# Nanobody substitutions against a DUF1573 protein

The target is a DUF1573 domain-containing protein from Flavobacteriales.

Target sequence, possibly a single domain of the protein: MKNKLWLGIIALTLFSCEEKKESVKEETKEVAQQEQQNLEQAPVKEPIFSPIRRQEKLIKEAQEKPLTNLVISENHFDFKDIKQGETVEHQFEFTNSGKKPLIISAVKPGCGCTISEYTQEPILPGKKGFVTLKFNAMNFQGMVRKSAEVYANVEQLPIVLTFSANVIPQKK

Starting nanobody, numbered sequentially along the chain: QVQLQESGGGLVQAGGSLRLSCAASGSISRFDFAGWYRQAPGKQREFVAISWDDYADYAGSVKGRFTISRDNAKNTVYLQMNSLEPEDTAVYYCNVYSGSTNYWGQGTQVTVSA

This is the structural model for those sequences.
């Protein structure tokens, strides 16, 4: 059992939450008021939208293809100090260590980051692919940690990539 | 002696069809997977289609127009290209993975005129 197996599990726990929490509070109050009017006597409805249901769908779609294996050299990158308003990016590399084509079927950024690009073509055995994460520090200050989920035809999903930075506020 | 022989390229008008073939010979006795790539003048080689087991996958730009298929008895992979566009003009290369080795064909020219 290699330590890298536990990295896929981390995606279940944390990094979909912080911006969601702020937006969801305001929208949840509106939705909760409407749902209370409609469902006062019923058990809590299953959410119409659920991150877990979306994650399950992405896993199923990725694993419909015959499975291979990958090795990742790093799953976290520290940008260290960056200036507020700066945009930074980092490329994470994967190697197909199995014997079948490796297909990246989706990359889902968490709150506050975007995907610059990722390898769209099949990554042949022994070859490398990549995912580039981009972070715009405009609306942040202080310590941040952000994540993205990668879906491919491998057994352990999602693959979680993270980065950290200390966003230094800019003085005018 | 080449180990992969592409055929079926040529000149076709937009909207037309072509079928490419790639036959393996020599030490290539079976495919683990096989695919097609293409390279237009002045551009990098790009993925077109791949087939492995009972699965196929396609580049977004050709999905719905191109179909990859295999004849395992003849060790041959095909690319059916329909609704061709001038942007499909390129040298098309066959790729076969067998015995932990990637093999590449010499390429066949496809030219789609407006």
């Amino acid at each position: 059992m290699k330590n890298k197996l536990w990295l896929g599990i981390i995606a279940l726990t944390l990094f979909s939450c912080e911006e969601k929490k702020e937006s969801v509070k305001e929208e949840t109050k509106e939705v909760a008021q409407q749902e209370q009017q409609n469902l006062e006597q019923a058990p809590v409805k299953e959410p119409i939208f659920s991150p877990i249901r979306r994650q399950e769908k992405l896993i199923k779609e990725a694993q419909e293809k015959p499975l291979t294996n990958l090795v990742i050299s790093e799953n976290h990158f520290d940008f260290k100090d960056i200036k507020q308003g700066e945009t930074v990016e980092h490329q994470f590399e994967f190697t197909n260590s199995g014997k079948k084509p490796l297909i990246i079927s989706a990359v889902k950024p968490g709150c506050g980051c975007t995907i610059s690009e990722y390898t769209q073509e099949p990554i042949l055995p022994g070859k490398k692919g990549f995912v580039t994460l981009k972070f715009n520090a405009m609306n942040f200050q202080g310590m941040v940690r952000k994540s993205a989920e990668v879906y491919a035809n491998v057994e352990q999903l999602p693959i979680v990539l993270t980065f950290s930075a200390n966003v230094i506020p800019q003085k005018k | 002696q080449v180990q992969l022989q592409e055929s079926g390229g040529g000149l076709v008008q937009a909207g037309g069809s072509l079928r490419l073939s790639c036959a393996a010979s020599g030490s290539i006795s079976r495919f683990d997977f096989a695919g097609w790539y293409r390279q237009a003048p002045g551009k990098q080689r790009e993925f077109v289609a791949i087939s492995w087991d009972d699965y196929a996958d396609y580049a977004g730009s050709v999905k719905g127009r191109f179909t990859i298929s295999r004849d395992n008895a003849k060790n041959t992979v095909y690319l059916q290209m329909n609704s061709l566009e001038p942007e499909d003009t390129a040298v098309y290369y066959c790729n076969v993975y067998s015995g932990s080795t990637n093999y590449w064909g010499q390429g066949t020219q496809v030219t789609v005129s407006a």

Every structure here, and every verdict on whether binding strengthens, weakens or holds, comes from computation rather than measurement.

1. Our first candidate makes two substitutions in the nanobody's CDR2, I50M and W52Y, and is predicted to bind far worse. In the parent, here the starting design, I50 rests on target P101 and P122, while W52 lies across target K65, P66, P101 and I103. The candidate has no reliable placement. A more flexible chain and a smaller, more polar ring may fit this surface poorly, but we cannot separate their effects.

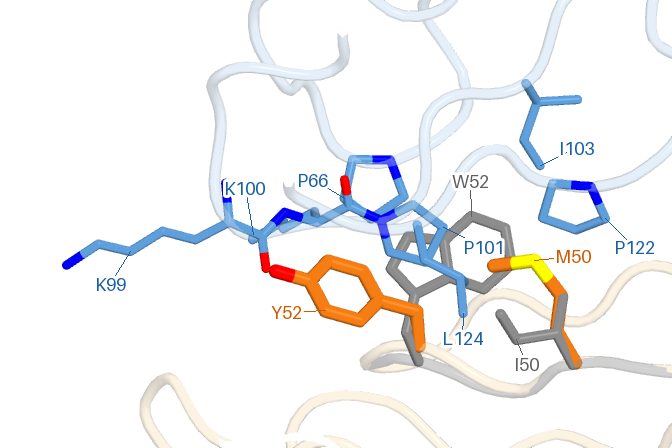
W52Y and I50M are overlaid on the parent's pose near target P66, P101, I103 and P122, with old side chains gray, new ones orange and target residues blue. The close-ups each come from a single predicted structure, whose polar contacts are dashed; the text follows the consensus of the predictions, so the two can differ.

2. Next we take Y55F in CDR2 with Y97P in CDR3, and predicted affinity falls sharply. The parent's Y55 hydrogen-bonds to the backbone of target E64 and leans on E64, K65 and P66; its Y97 covers target P125. Phenylalanine lacks the hydroxyl, while proline removes a ring face and constrains the backbone. Either could matter, since the model leaves this candidate's position unresolved.

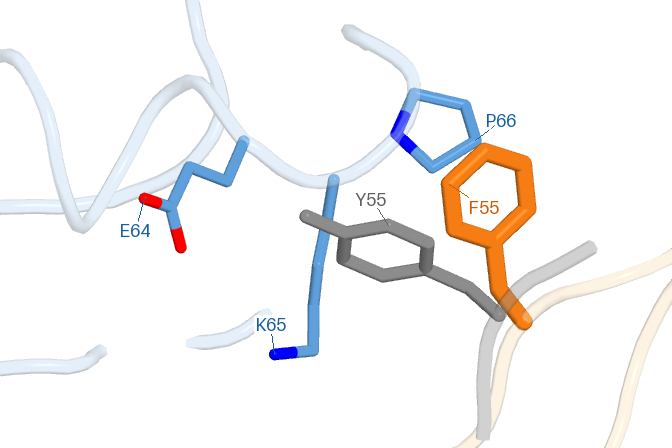
Y55F is shown beside target E64, K65 and P66.

3. With F33W alone, in CDR1, the nanobody is predicted to bind much worse. F33 sits against target P101, L124 and P125, a nonpolar patch that might seem to welcome a larger ring. Yet no credible complex emerges with tryptophan, so we infer that room here is limited.

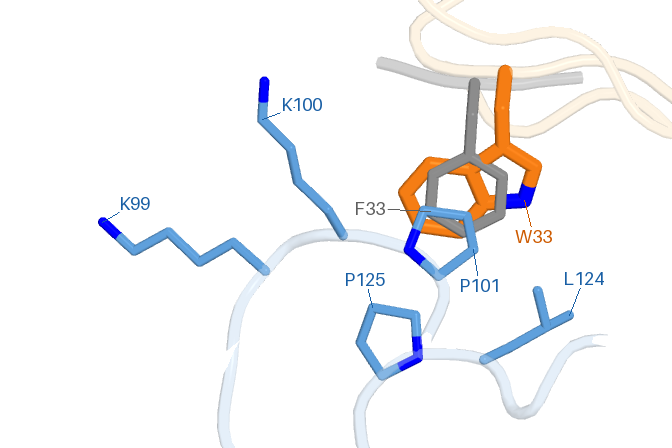
F33W is shown with target K99, K100, P101, L124 and P125.

4. Now consider D57E in CDR2. Predicted affinity rises. The parent's aspartate only grazes target I103, whereas glutamate lies against target K65 and forms a salt bridge with it. The charge is the same, so the likely benefit is reach: an extra methylene brings the carboxylate to the lysine. We carry E57 forward in the new parent.

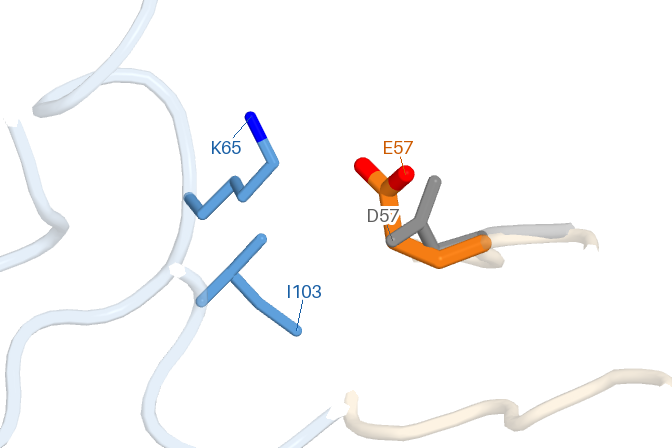
D57E is shown near target K65 and I103.

5. This candidate combines W52L, Y55F and, in CDR3, N102S, and its predicted affinity is about unchanged. L52 keeps target P66 and P101 but gives up K65 and I103. F55 retains only target K65, and S102 loses a faint touch on target L124. The binder's D53 also loses its salt bridge to target K100, while its Y97 gains target L124. That gain hardly explains the even result, but evidently neither W52 nor the Y55 hydroxyl is indispensable. We keep the parent.

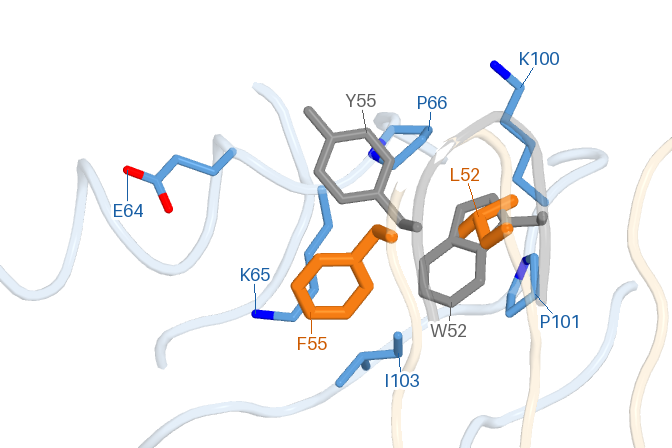
W52L and Y55F are shown among target E64, K65, P66, K100, P101 and I103.

6. Here the only substitution is I50F, and the candidate is predicted to bind worse. Isoleucine contacts target P101 and P122; phenylalanine keeps P122 but trades P101 for L124. Elsewhere, the binder's D53 comes away from target P66, and its Y55 stops resting against target E64. The ring is suitably nonpolar, but its bulk probably shifts how CDR2 sits.

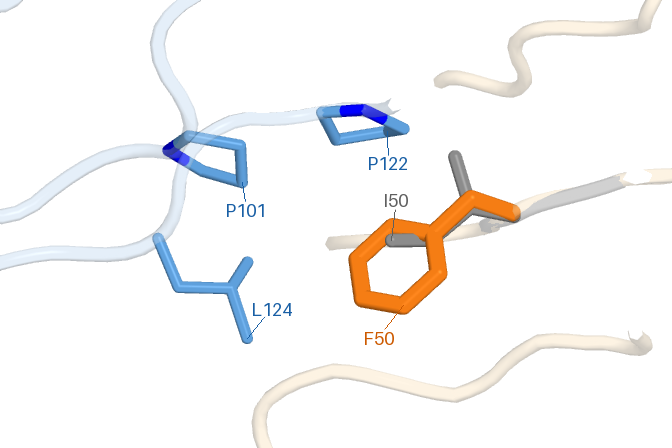
I50F is shown near target P101, P122 and L124, with the parent laid onto the candidate's pose.

7. Pairing W52I with Y55R makes predicted affinity fall steeply. Both parent rings lie on target K65 and P66, and without them the model finds no dependable arrangement. We have just seen leucine and phenylalanine tolerated at these positions. Arginine may be unwelcome beside the positively charged K65, though isoleucine's branched shape could also contribute.

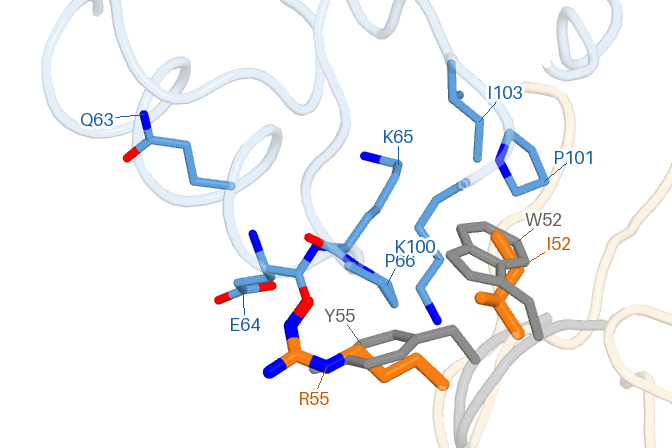
W52I and Y55R are shown with target E64, K65, P66, P101 and I103.

8. We turn to W52L, E57M and Y97V together. This candidate is predicted to bind far worse, and its placement is uncertain. Methionine cannot keep E57's salt bridge to target K65, and valine offers much less surface than Y97 lays on target P125. Since L52 was tolerated in candidate 5, suspicion falls on the other substitutions, or on the combined loss.

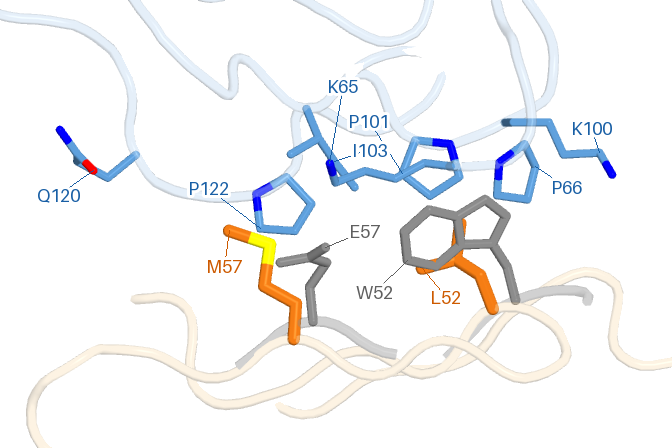
W52L and E57M are shown near target K65, P66, P101, I103 and P122.

9. For I50Y with S100W, the latter in CDR3, predicted affinity falls. Y50 behaves like the phenylalanine before it, contacting target P122 and L124 while leaving P101. W100 rests on target K99, which serine only brushed, but the binder's F33 loses target L124 and its E57 no longer lies against target K65. The resemblance to I50F suggests the ring at 50 is again a burden, although tryptophan's share is unknown.

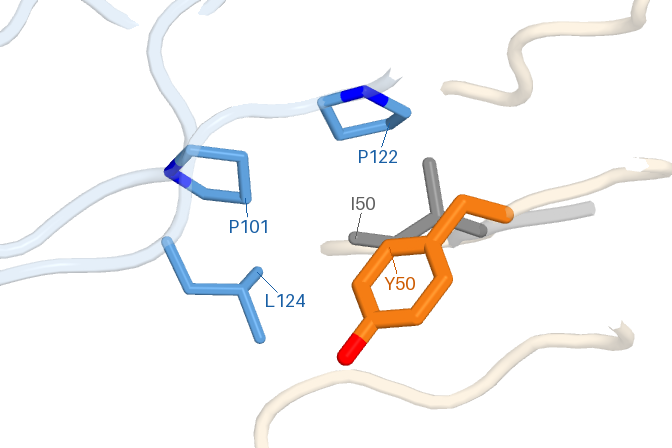
I50Y is shown beside target P101, P122 and L124.

10. The next candidate carries F33I in CDR1, with D54N and A56T in CDR2. It is predicted to bind better. I33 keeps target P101 and P125 and exchanges L124 for K100. Positions 54 and 56 have no lasting target contact before or after. The gain comes even though the binder's D53 leaves target P66 and its Y55 loses packing against target E64. A compact side chain may fit better at 33, but the other substitutions could act through loop shape or charge. All three enter the parent.

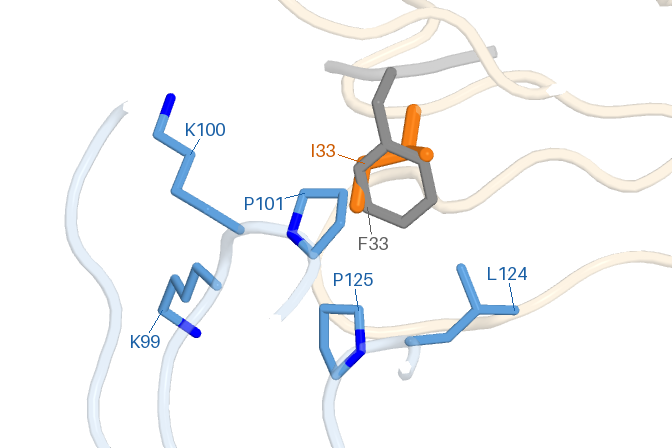
F33I is shown with target K99, K100, P101, L124 and P125.

11. W52F on its own leaves predicted affinity essentially level. In this parent, W52 contacts target K65 and P101; F52 contacts P66, P101 and I103. The binder's D53 regains target P66, but its Y55 loses the hydrogen bond to target E64, and its E57 loses both packing and the salt bridge with target K65. New packing may offset those losses. The parent keeps W52.

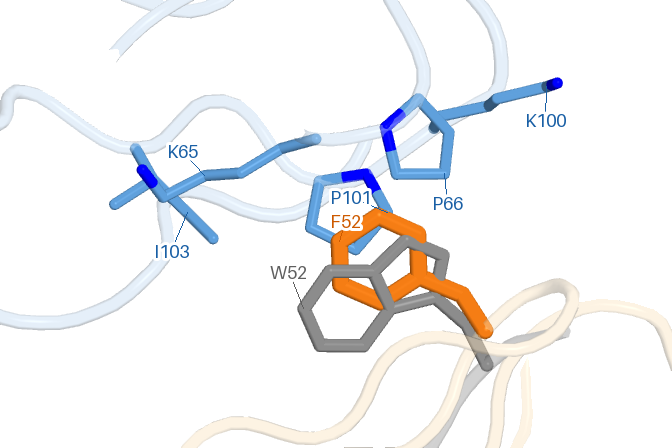
W52F is shown among target K65, P66, K100, P101 and I103.

12. When we combine D53F, Y55R and N102W, predicted affinity falls a long way. The parent's D53 pairs with target K100, its Y55 engages target E64, K65 and P66, and its N102 skims target L124 and P125. This candidate removes an acid and adds a base near target lysines, while putting bulk into CDR3. With no trustworthy complex to inspect, we cannot apportion the damage.

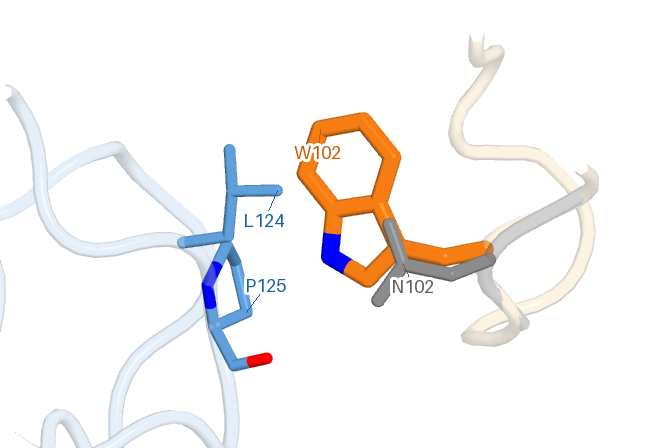
N102W is overlaid on the parent's pose beside target L124 and P125.

13. Now we try Y55K and Y97Q, and the nanobody is predicted to bind much worse. The parent's tyrosines lie on target prolines, Y55 on P66 and Y97 on P125, and aromatic faces generally suit proline rings. Flexible polar chains are probably poor stand-ins, and lysine also brings positive charge toward target K65. No convincing binding geometry remains.

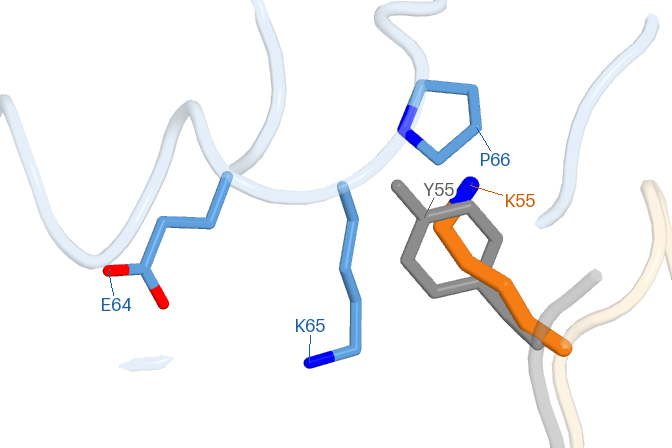
Y55K is overlaid on the parent's pose near target E64, K65 and P66.

14. This candidate has I33F, restoring the starting residue, along with I50W and, in CDR3, N95Y. Predicted affinity falls drastically. The parent's isoleucines both touch target P101, and its N95 lightly meets target L124. Large rings at all these neighboring sites plausibly crowd the interface, in keeping with the earlier rings at 50, but the modelled complex is too uncertain to show this.

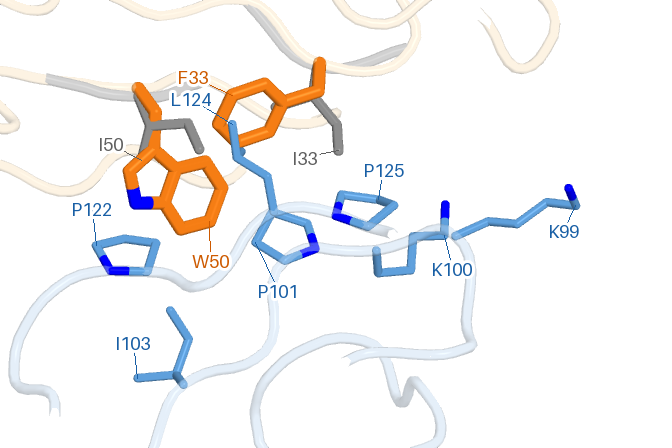
I33F and I50W are overlaid on the parent's pose around target P101, P122, L124 and P125.

15. Take I50E, Y55R and S100N together, and we have a candidate predicted to bind far worse. It has no well-defined position on the target. Glutamate puts a charge where I50 meets the nonpolar target P101 and P122, and arginine again replaces the ring beside target K65. Asparagine may also disturb the hydrogen bond that this parent's S100 makes to target K99. Any of these could contribute.

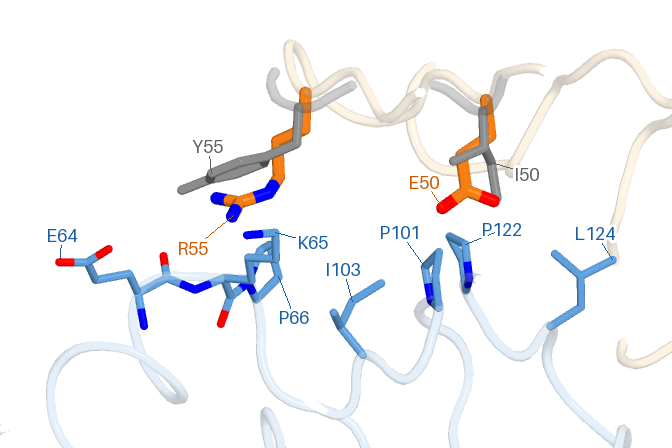
Y55R and I50E are overlaid on the parent's pose near target E64, K65, P66, P101 and P122.

16. With D53I and N95S, predicted affinity falls sharply. I53 makes no lasting target contact, so the salt bridge to target K100 is gone, and S95 loses asparagine's slight contact with target L124. The bridge is the obvious suspect, but candidate 5 lost it at no net cost. Changes in loop shape or overall charge may therefore matter too.

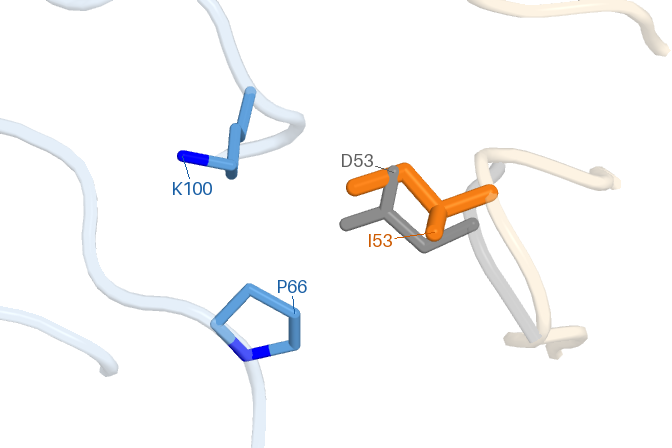
D53I is shown near target P66 and K100.

17. Next come I33T, Y55H and Y97V, a combination predicted to bind worse. Where I33 sat against target K100, P101 and P125, threonine only grazes P101 and L124. H55 keeps target K65 and P66 but loses the hydrogen bond to E64, and V97 no longer holds target P125. The binder's D53 picks up target P66, apparently too little to repay the thinner nonpolar coverage.

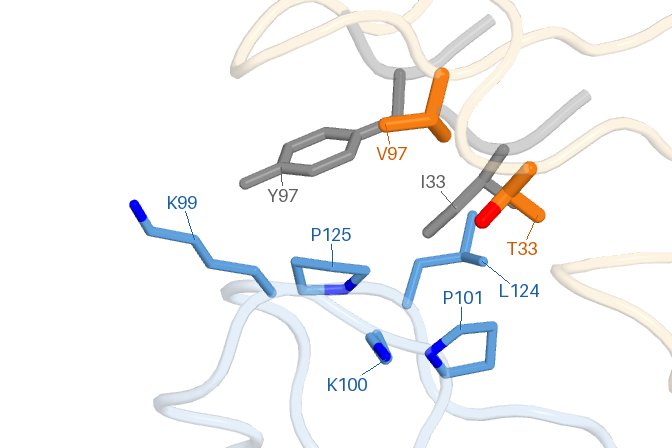
I33T and Y97V are shown with target K99, K100, P101, L124 and P125.

18. This candidate brings S98D and T101S into CDR3, and predicted affinity rises. Neither position has a sustained target contact before or after, but their neighbors gain some. The binder's Y97 now rests on target K99, its G99 backbone hydrogen-bonds to that lysine, and its N102 hydrogen-bonds to the backbone of target P125. We infer that the loop settles differently, perhaps helped by negative charge near the lysine. Both substitutions are kept, and neither can be credited alone.

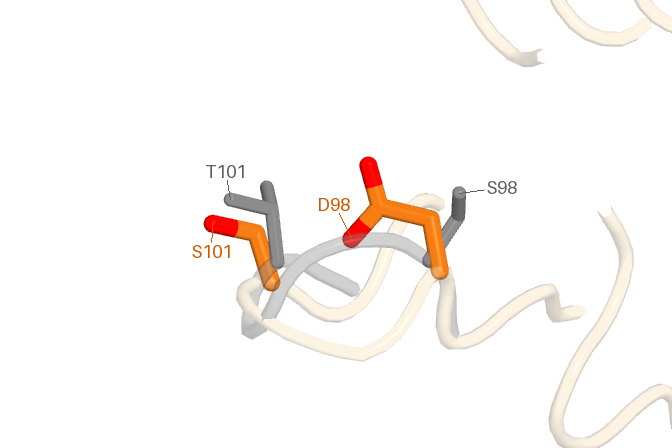
S98D and T101S are shown, with no target residue close enough to be drawn.

Candidate 18 is the best design overall, carrying F33I, D54N, A56T, D57E, S98D and T101S. It is predicted to bind far better than the starting nanobody, and its modelled interface is moderately confident.

Final sequence: QVQLQESGGGLVQAGGSLRLSCAASGSISRFDIAGWYRQAPGKQREFVAISWDNYTEYAGSVKGRFTISRDNAKNTVYLQMNSLEPEDTAVYYCNVYDGSSNYWGQGTQVTVSA

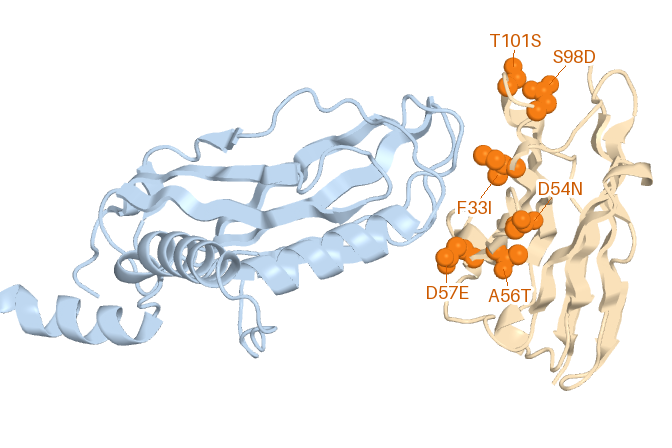
The final complex is shown with the target pale blue, the binder pale orange and the side chains that differ from the start as orange spheres.

So what does this target want from a binder? It presents mostly loops, with exposed prolines flanked by lysines. Over the prolines, the predictions favor nonpolar side chains of the appropriate size: binder I33 on target P101 and P125, and I50 on P101 and P122, with framework F47 resting on target E121 and P122. Binder position 52 covers target P101 and is more forgiving, accepting tryptophan, phenylalanine or, in one combination, leucine. Tyrosines at 55 and 97 supply rings for target P66 and P125, although phenylalanine at 55 can be tolerated.

Around the lysines, the predictions favor acids that can reach: binder E57 for target K65 and, less cleanly established, D53 for target K100. They also favor a CDR3 that hydrogen-bonds to target K99 and the P125 backbone, which substitutions outside the contact surface appear to encourage.

They argue against tryptophan at binder position 33 and aromatic rings at 50. Positive charge at 55, a nonpolar residue at 53 and loss of the ring at 97 also accompany weaker predicted binding, though always alongside other substitutions, so those cautions are less certain.